Mutating a minibinder against a Chromatiales OmpH family protein

The target is an OmpH family outer membrane protein from Chromatiales.

Target sequence: MTLPWVGAQAEDYKLGVVNVQALLEKALEISGVPGNLEREFSPRDKKLVAQQAEIQKMEDKLERDTAVMSDEGRRKLERDIQSEKRDLKRASTEFREDVNIRKNELLAKIQKNVMAVIKVVAKDEKFDMIFGEGVVFGAARVDVTKSILGRYREMYGK

Starting binder: SETFEEVVEKLLFYLHVELMDTEDDDEDDVQKVFRIMPKVKKAADKGDIEKIKKIFSGADLTDEGRKVADKYLAKFEKAFEEHKKNQ

Predicted complex (target, then binder):
């Protein structure tokens, strides 16, 4: 004779899993980060390309005209080429450093926005937990990456 | 709409930035691409996709730099085909 099972109900937790790397990659694209970087840095990049083109002209002149140049003229051109190469290398290094700083700033902003969207989705769809790391396996039905990306696009997309 | 050379110029910027993100401590690929960028822009002004491909194939890039360059070469070709459709 078994007694009826009375009154114990386990709470069902609503859990989600998100691929954070994939979400951040798409969020950067949606937020226009590549376009922002291009608009901000393209003028400096164009100046560096123009400097390289000028150095190439100087190198071509040296190669073409070396047999008819005075020793003094040839040495001056060689010095000018090396000076311009040093200046370009310094400017290129500074450009790389500045681009990387700006990319990290924009990535940090995107990470904050992604976290905000995750919280909005969790509240709206009543998730108790959403896991981003340390997940060995998550079935497709608990993967909320597409749902979060869709909401991100609504909130931050054009 | 954008011209082919305008699209190539934007893609060259993204290629340059992506090369800077490689974890290779050797900055040589960045400088090698820098040296060819004026030639690539000149070829793009003329709509010469085959010359662009030759310029990149002649660059002595590392394996990682070559993977990035090949990714952008595919984008150059896609942009060229879209340009041809709109003529």
């Amino acid at each position: 004779m078994t007694l009826p099972w009375v009154g114990a109900q386990a709470e069902d937790y609503k859990l989600g899993v998100v691929n954070v790397q994939a979400l951040l990659e798409k969020a950067l694209e949606i937020s226009g980060v590549p376009g922002n970087l291009e608009r901000e840095f393209s003028p400096r990049d164009k100046k560096l390309v123009a400097q390289q083109a000028e150095i190439q002209k100087m190198e071509d002149k040296l190669e073409r005209d070396t047999a008819v140049m005075s020793d003094e003229g040839r040495r001056k051109l060689e010095r000018d080429i090396q000076s311009e190469k040093r200046d370009l290398k310094r400017a290129s290094t500074e450009f790389r450093e500045d681009v990387n700083i700006r990319k990290n700033e924009l990535l940090a902003k995107i990470q904050k926005n992604v976290m905000a969207v995750i919280k909005v989705v969790a509240k709206d769809e009543k998730f108790d937990m959403i896991f981003g790391e340390g997940v060995v396996f998550g079935a497709a039905r608990v993967d909320v990456t597409k749902s979060i990306l869709g909401r991100y696009r609504e909130m931050y997309g054009k | 709409s954008e011209t082919f050379e305008e699209v190539v110029e934007k893609l060259l910027f993204y290629l340059h930035v992506e090369l800077m993100d490689t974890e290779d401590d050797d900055e040589d690929d960045v400088q090698k691409v820098f040296r060819i960028m004026p030639k690539v822009k000149k070829a793009a002004d003329k709509g010469d996709i085959e010359k662009i491909k030759k310029i990149f194939s002649g660059a002595d890039l590392t394996d990682e730099g070559r993977k990035v360059a090949d990714k952008y070469l595919a984008k150059f070709e896609k942009a060229f085909e879209e340009h041809k459709k709109n003529q």

All structures and binding effects here were inferred by computation, not observed in experiments.

The first variant was F13W/Y14I. Binder F13 lay against target L37, E38, F41, S42 and D45, and binder Y14 against target P34 and E38. By the model, this variant was far less likely to bind than the start. It had no reliable placement. Tryptophan may have been too bulky or isoleucine too short, but the effects could not be separated.

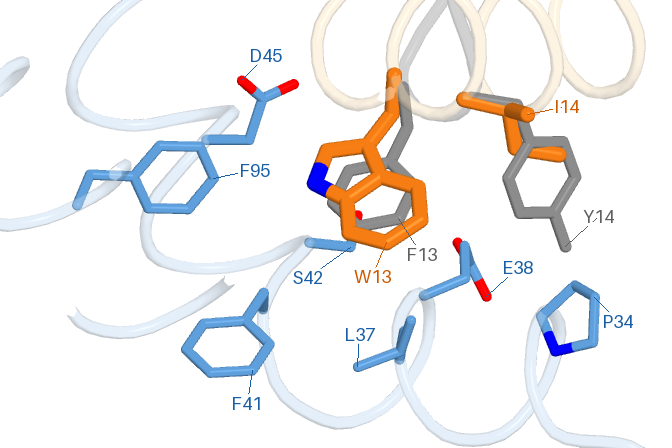
F13W/Y14I overlaid on the earlier pose near target P34, L37, E38 and F41, with old side chains gray, new ones orange and target residues blue. Dashes in these pictures mark polar contacts in a single prediction; only those that persist from model to model count as bonds in the text.

E9D/D21N altered two binder residues that formed salt bridges, E9 with target K46 and D21 with target K103. The model rated it far more likely to bind, and it became the current lead. Both bridges disappeared: D9 only grazed target E38, and N21 rested on target R96. Binder E27 also reached target R86 and K89, and binder V30 reached K89, so a better overall seating may have outweighed the lost charge pairs.

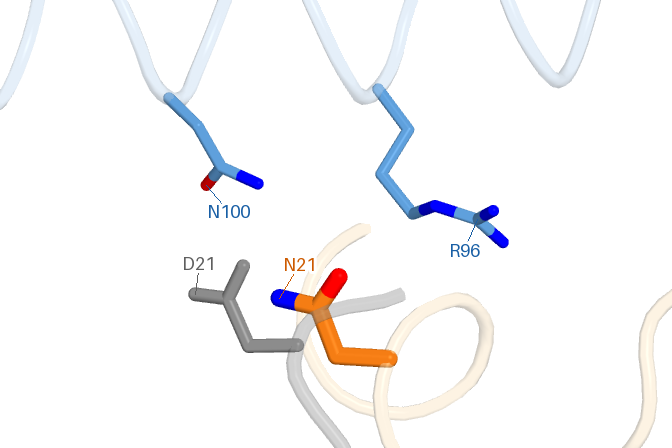
D21N near target R96 and N100, with the old binder overlaid on the new pose.

In H16F/P38V, the binder gave up a histidine hydrogen-bonded to target D45 and a proline touching target V49. Binding became far less likely in the model, which found no dependable pose. Phenylalanine cannot donate that hydrogen bond, a plausible cost beside a carboxylate.

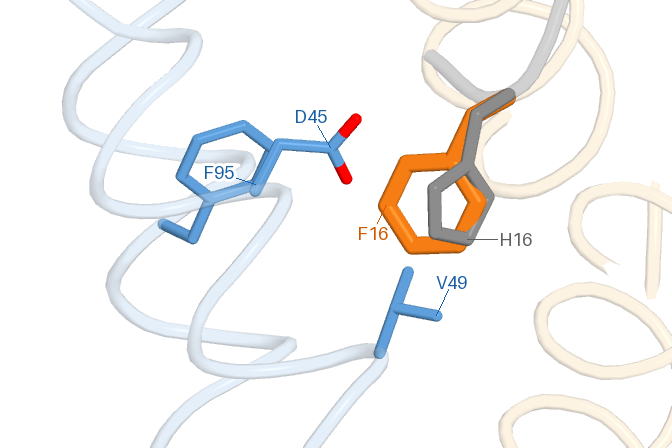
H16F overlaid on the earlier pose near target D45, V49 and F95.

N21D/E27D changed the binder residues contacting target R96 (N21) and target R86 and K89 (E27). It came out less likely to bind, by the model. The pose shifted, with D21 pairing with target K103 again and D27 with R96, while binder V30, Q31 and F34 lost contacts. The new salt bridges may have come at the price of seating the binder's second helix.

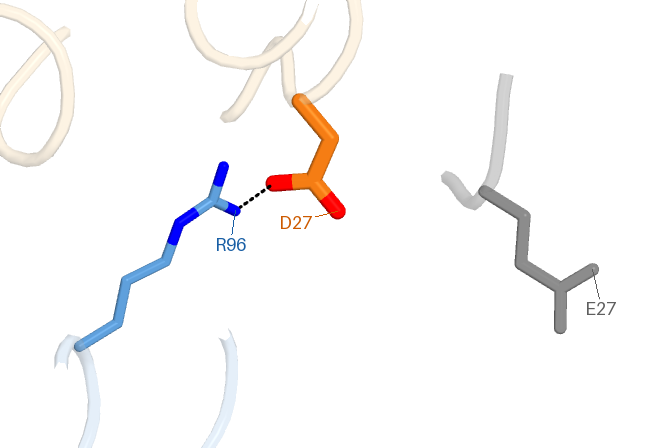
E27D near target R96, with the old binder overlaid on the new pose.

Next came F13L/N21L. In the current lead, binder F13 touched target L37, E38, F41, S42, D45 and F95, and N21 touched target R96. The model judged the pair far less likely to bind and could not place it convincingly. Leucine may have underfilled the ring's site, or suited the polar surroundings of position 21 poorly.

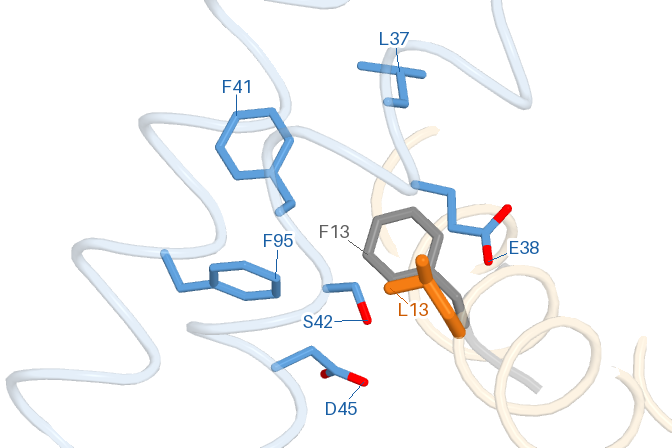
F13L among target L37, E38, F41, S42, D45 and F95.

F13Y/D25W replaced the same phenylalanine, along with a binder loop aspartate that only brushed target K89. The modelled likelihood of binding stayed about the same, and the lead was kept. Y13 held target E38, F41, S42 and D45 but lost L37 and F95, while W25 leaned on target R96. A similarly sized ring seemed tolerable at 13, although the tryptophan could have masked a cost.

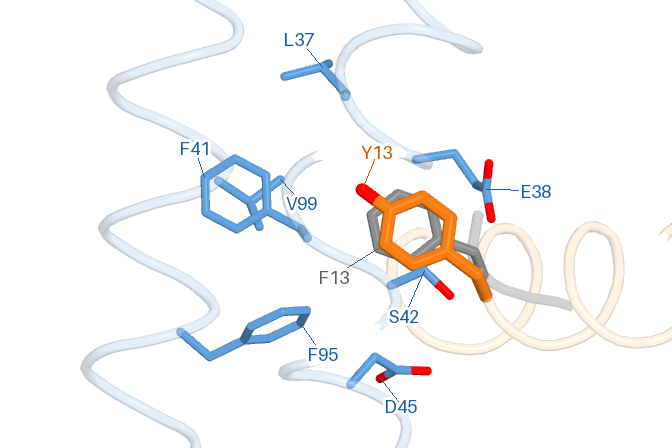
F13Y near target L37, E38, F41, D45 and F95.

F13N/F34R swapped out binder F13 and F34, the latter lying across target L48, V49, Q52, L88 and S92. This variant was far less likely to bind, according to the model. No trustworthy pose emerged, perhaps because two broad nonpolar contacts were removed at once.

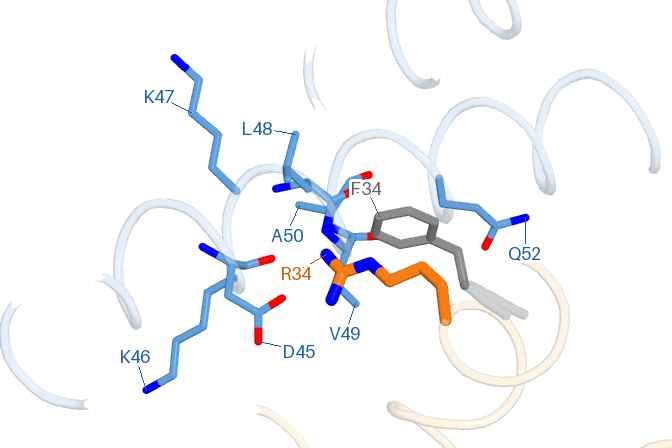
F34R overlaid on the earlier pose near target L48, V49 and Q52.

H16R/E18D involved the binder histidine bonded to target D45 and a glutamate with no consistent target contact. The model made binding far less likely. R16 did form a salt bridge with D45, and D18 stayed out of the interface, but binder E27, V30 and F34 each lost a contact. Arginine's length may have disturbed the fit despite its complementary charge.

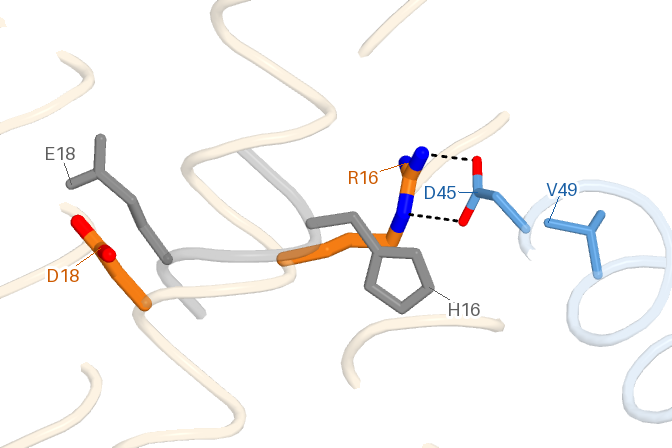
H16R/E18D with target D45 and V49.

For V30A/Q31D, binder V30 had been touching target K89, while Q31 hydrogen-bonded to target Q52 and lay against K85. The variant was about as likely to bind as the lead, by the model, and was not kept. A30 and D31 made only glancing contact with K85 and K89, respectively. Gains elsewhere, including a salt bridge from binder D9 to target K46, may have compensated.

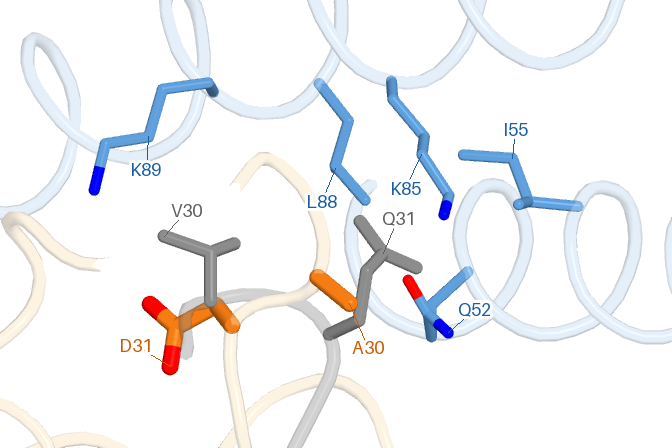
V30A/Q31D near target Q52, K85 and K89.

M20L/F34N changed binder M20, which rested on target F95 and R96, and F34, which covered the patch from target L48 to S92. The model found it more likely to bind, making it the current lead. L20 sat against target S92 and F95, and N34 touched L48 and Q52 while hydrogen-bonding to S92. Binder F13, Y14 and H16 gained contacts with target V99, L37 and L48, respectively. The smaller side chains may have let the helices settle closer, though neither mutation was tested alone.

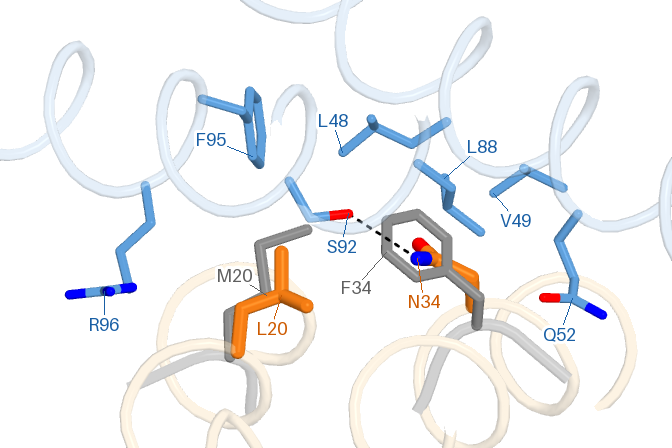
M20L/F34N among target L48, Q52, S92, F95 and R96.

D9V/E27I removed two binder acids: D9 was just within reach of target E38, and E27 lay along target K85, R86 and K89. Modelled binding became far less likely. V9 made no lasting contact, and I27 merely skimmed target Q52. Losing a long acidic side chain beside that basic cluster was a plausible cause.

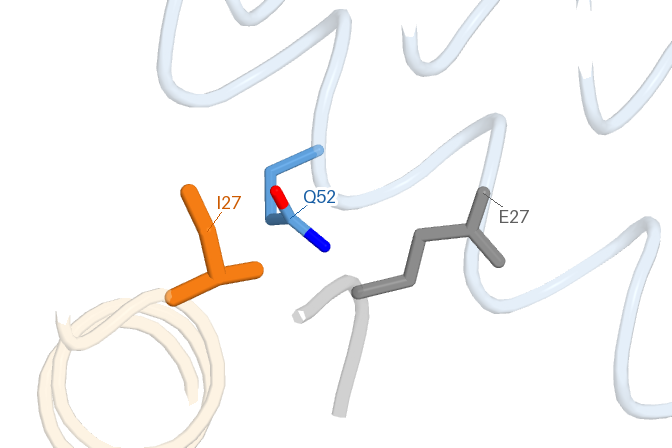
E27I near target Q52, with the old binder overlaid on the new pose.

In R35K/P38V, binder R35 had touched target Q52 and hydrogen-bonded to Q56, and P38 had touched target V49. This one was more likely to bind, by the model, and took over as the current lead. K35 lay against Q52 and Q56, and V38 covered V49, Q52 and A53. Binder N21 also gained a hydrogen bond to target N100. Valine may have filled the patch better while suiting a helix more than proline. Its success in this pair also pointed toward H16F as the earlier problem, although the background differed.

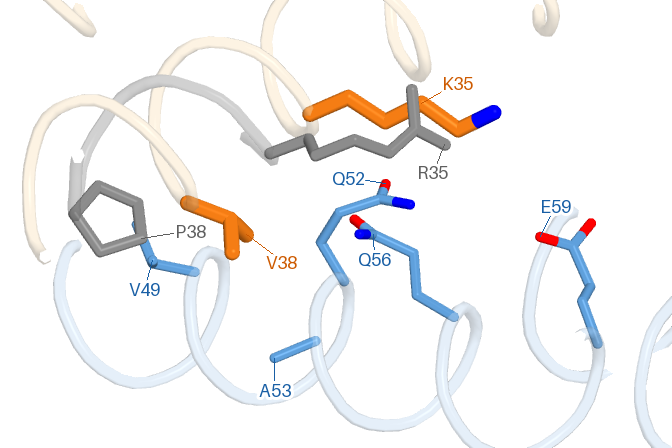
R35K/P38V against target V49, Q52, A53 and Q56.

Y14I/D25Y replaced binder Y14, which touched target P34 and L37 and hydrogen-bonded to the P34 backbone, and D25, which by then formed salt bridges with target K89 and R96 and a hydrogen bond with T93. The model rated it less likely to bind. I14 hardly reached P34, Y25 hardly reached R96, and binder E27 lost its contacts. An aromatic at 25 had been tolerated earlier, but the aspartate now had more interactions to lose.

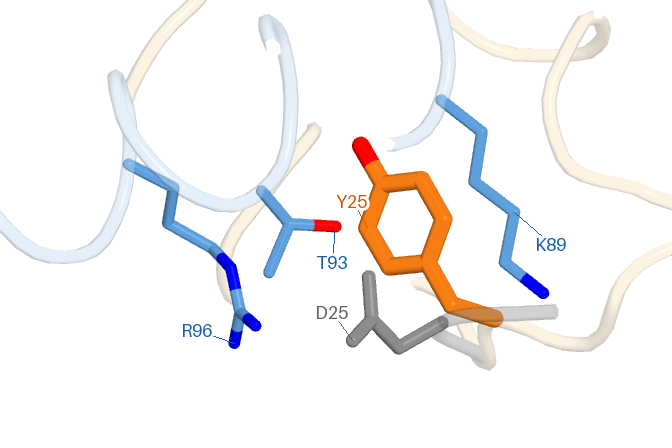
D25Y near target K89, T93 and R96.

V30T/K41W mutated binder V30, against target K89, and binder K41, at the fringe of target V49. The predicted chance of binding was essentially unchanged, so the lead stayed. T30 kept the K89 contact and W41 reached target K46 and V49, but binder D25 and E27 lost some interactions, possibly cancelling any gain.

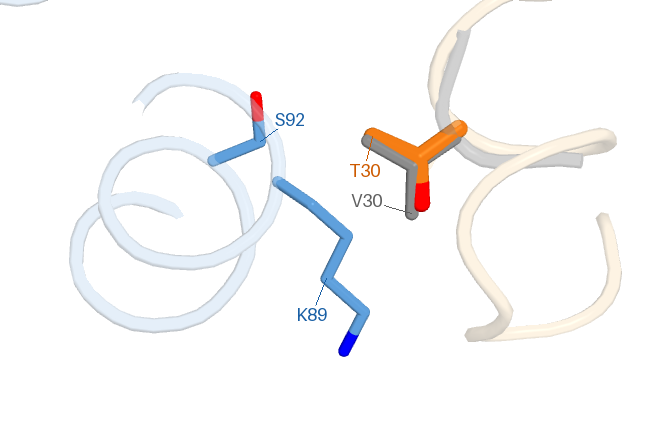
V30T beside target K89 and S92.

Y14W/D26E changed the binder tyrosine at target P34 and L37, plus a loop aspartate in marginal contact with target K89. By the model, it was about equally likely to bind, and it was not adopted. W14 touched P34 and L37 and hydrogen-bonded to target E38, while E26 stayed peripheral. Binder D25 lost its bonds to target K89 and T93, which may have offset the new contacts.

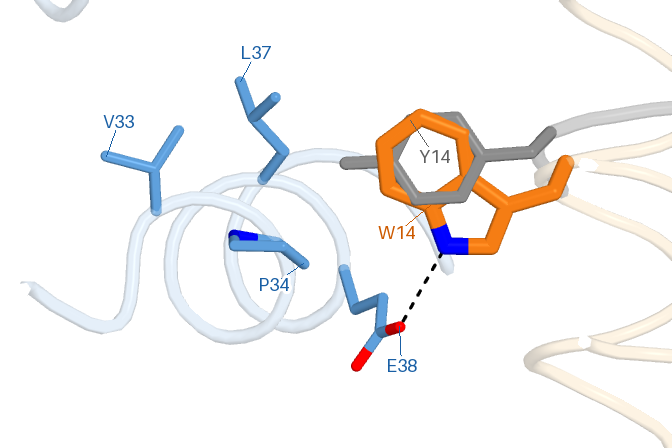
Y14W near target V33, P34, L37 and E38.

The best design overall carried E9D/M20L/D21N/F34N/R35K/P38V. It had a confidently predicted interface and, by the model, was far more likely to bind than the start.

Final binder: SETFEEVVDKLLFYLHVELLNTEDDDEDDVQKVNKIMVKVKKAADKGDIEKIKKIFSGADLTDEGRKVADKYLAKFEKAFEEHKKNQ

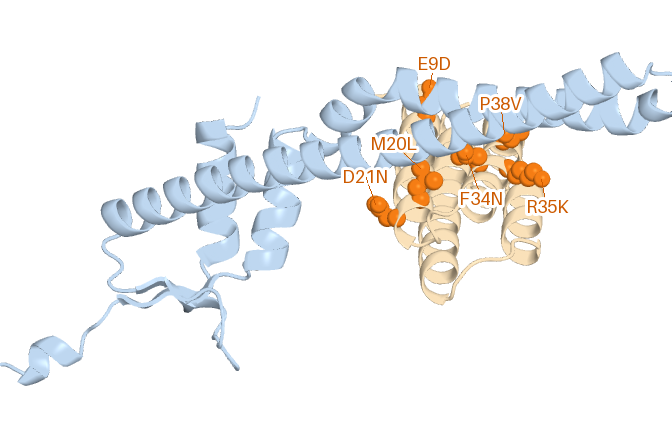
The final complex, with the target pale blue, the binder pale orange and side chains that differ from the start as orange spheres.

Since every mutation was tested in a pair, the preferences are inferences. On the binder's first helix, the predictions favor a phenylalanine-sized ring at 13 against target L37, F41, F95 and V99, an aromatic at 14 by target P34, and histidine at 16 for target D45. They also favor aliphatic residues at 17 and 20 against target F95, and asparagine at 21 by target R96 and N100.

In the loop and second helix, they favor aspartate at 25 and glutamate at 27 facing the target's basic K85, R86, K89 and R96. Further along, the preferred combination was a small polar residue at 34 for target S92, lysine at 35 along target Q52 and Q56, and valine at 38 over target V49 and A53. Binder positions 26, 30, 31 and 41 appeared more forgiving.

The predictions argue against much larger or nonaromatic residues at 13, isoleucine at 14, bulkier replacements for H16, and shortening or neutralizing E27. They also discourage adding a salt bridge when it costs contacts elsewhere.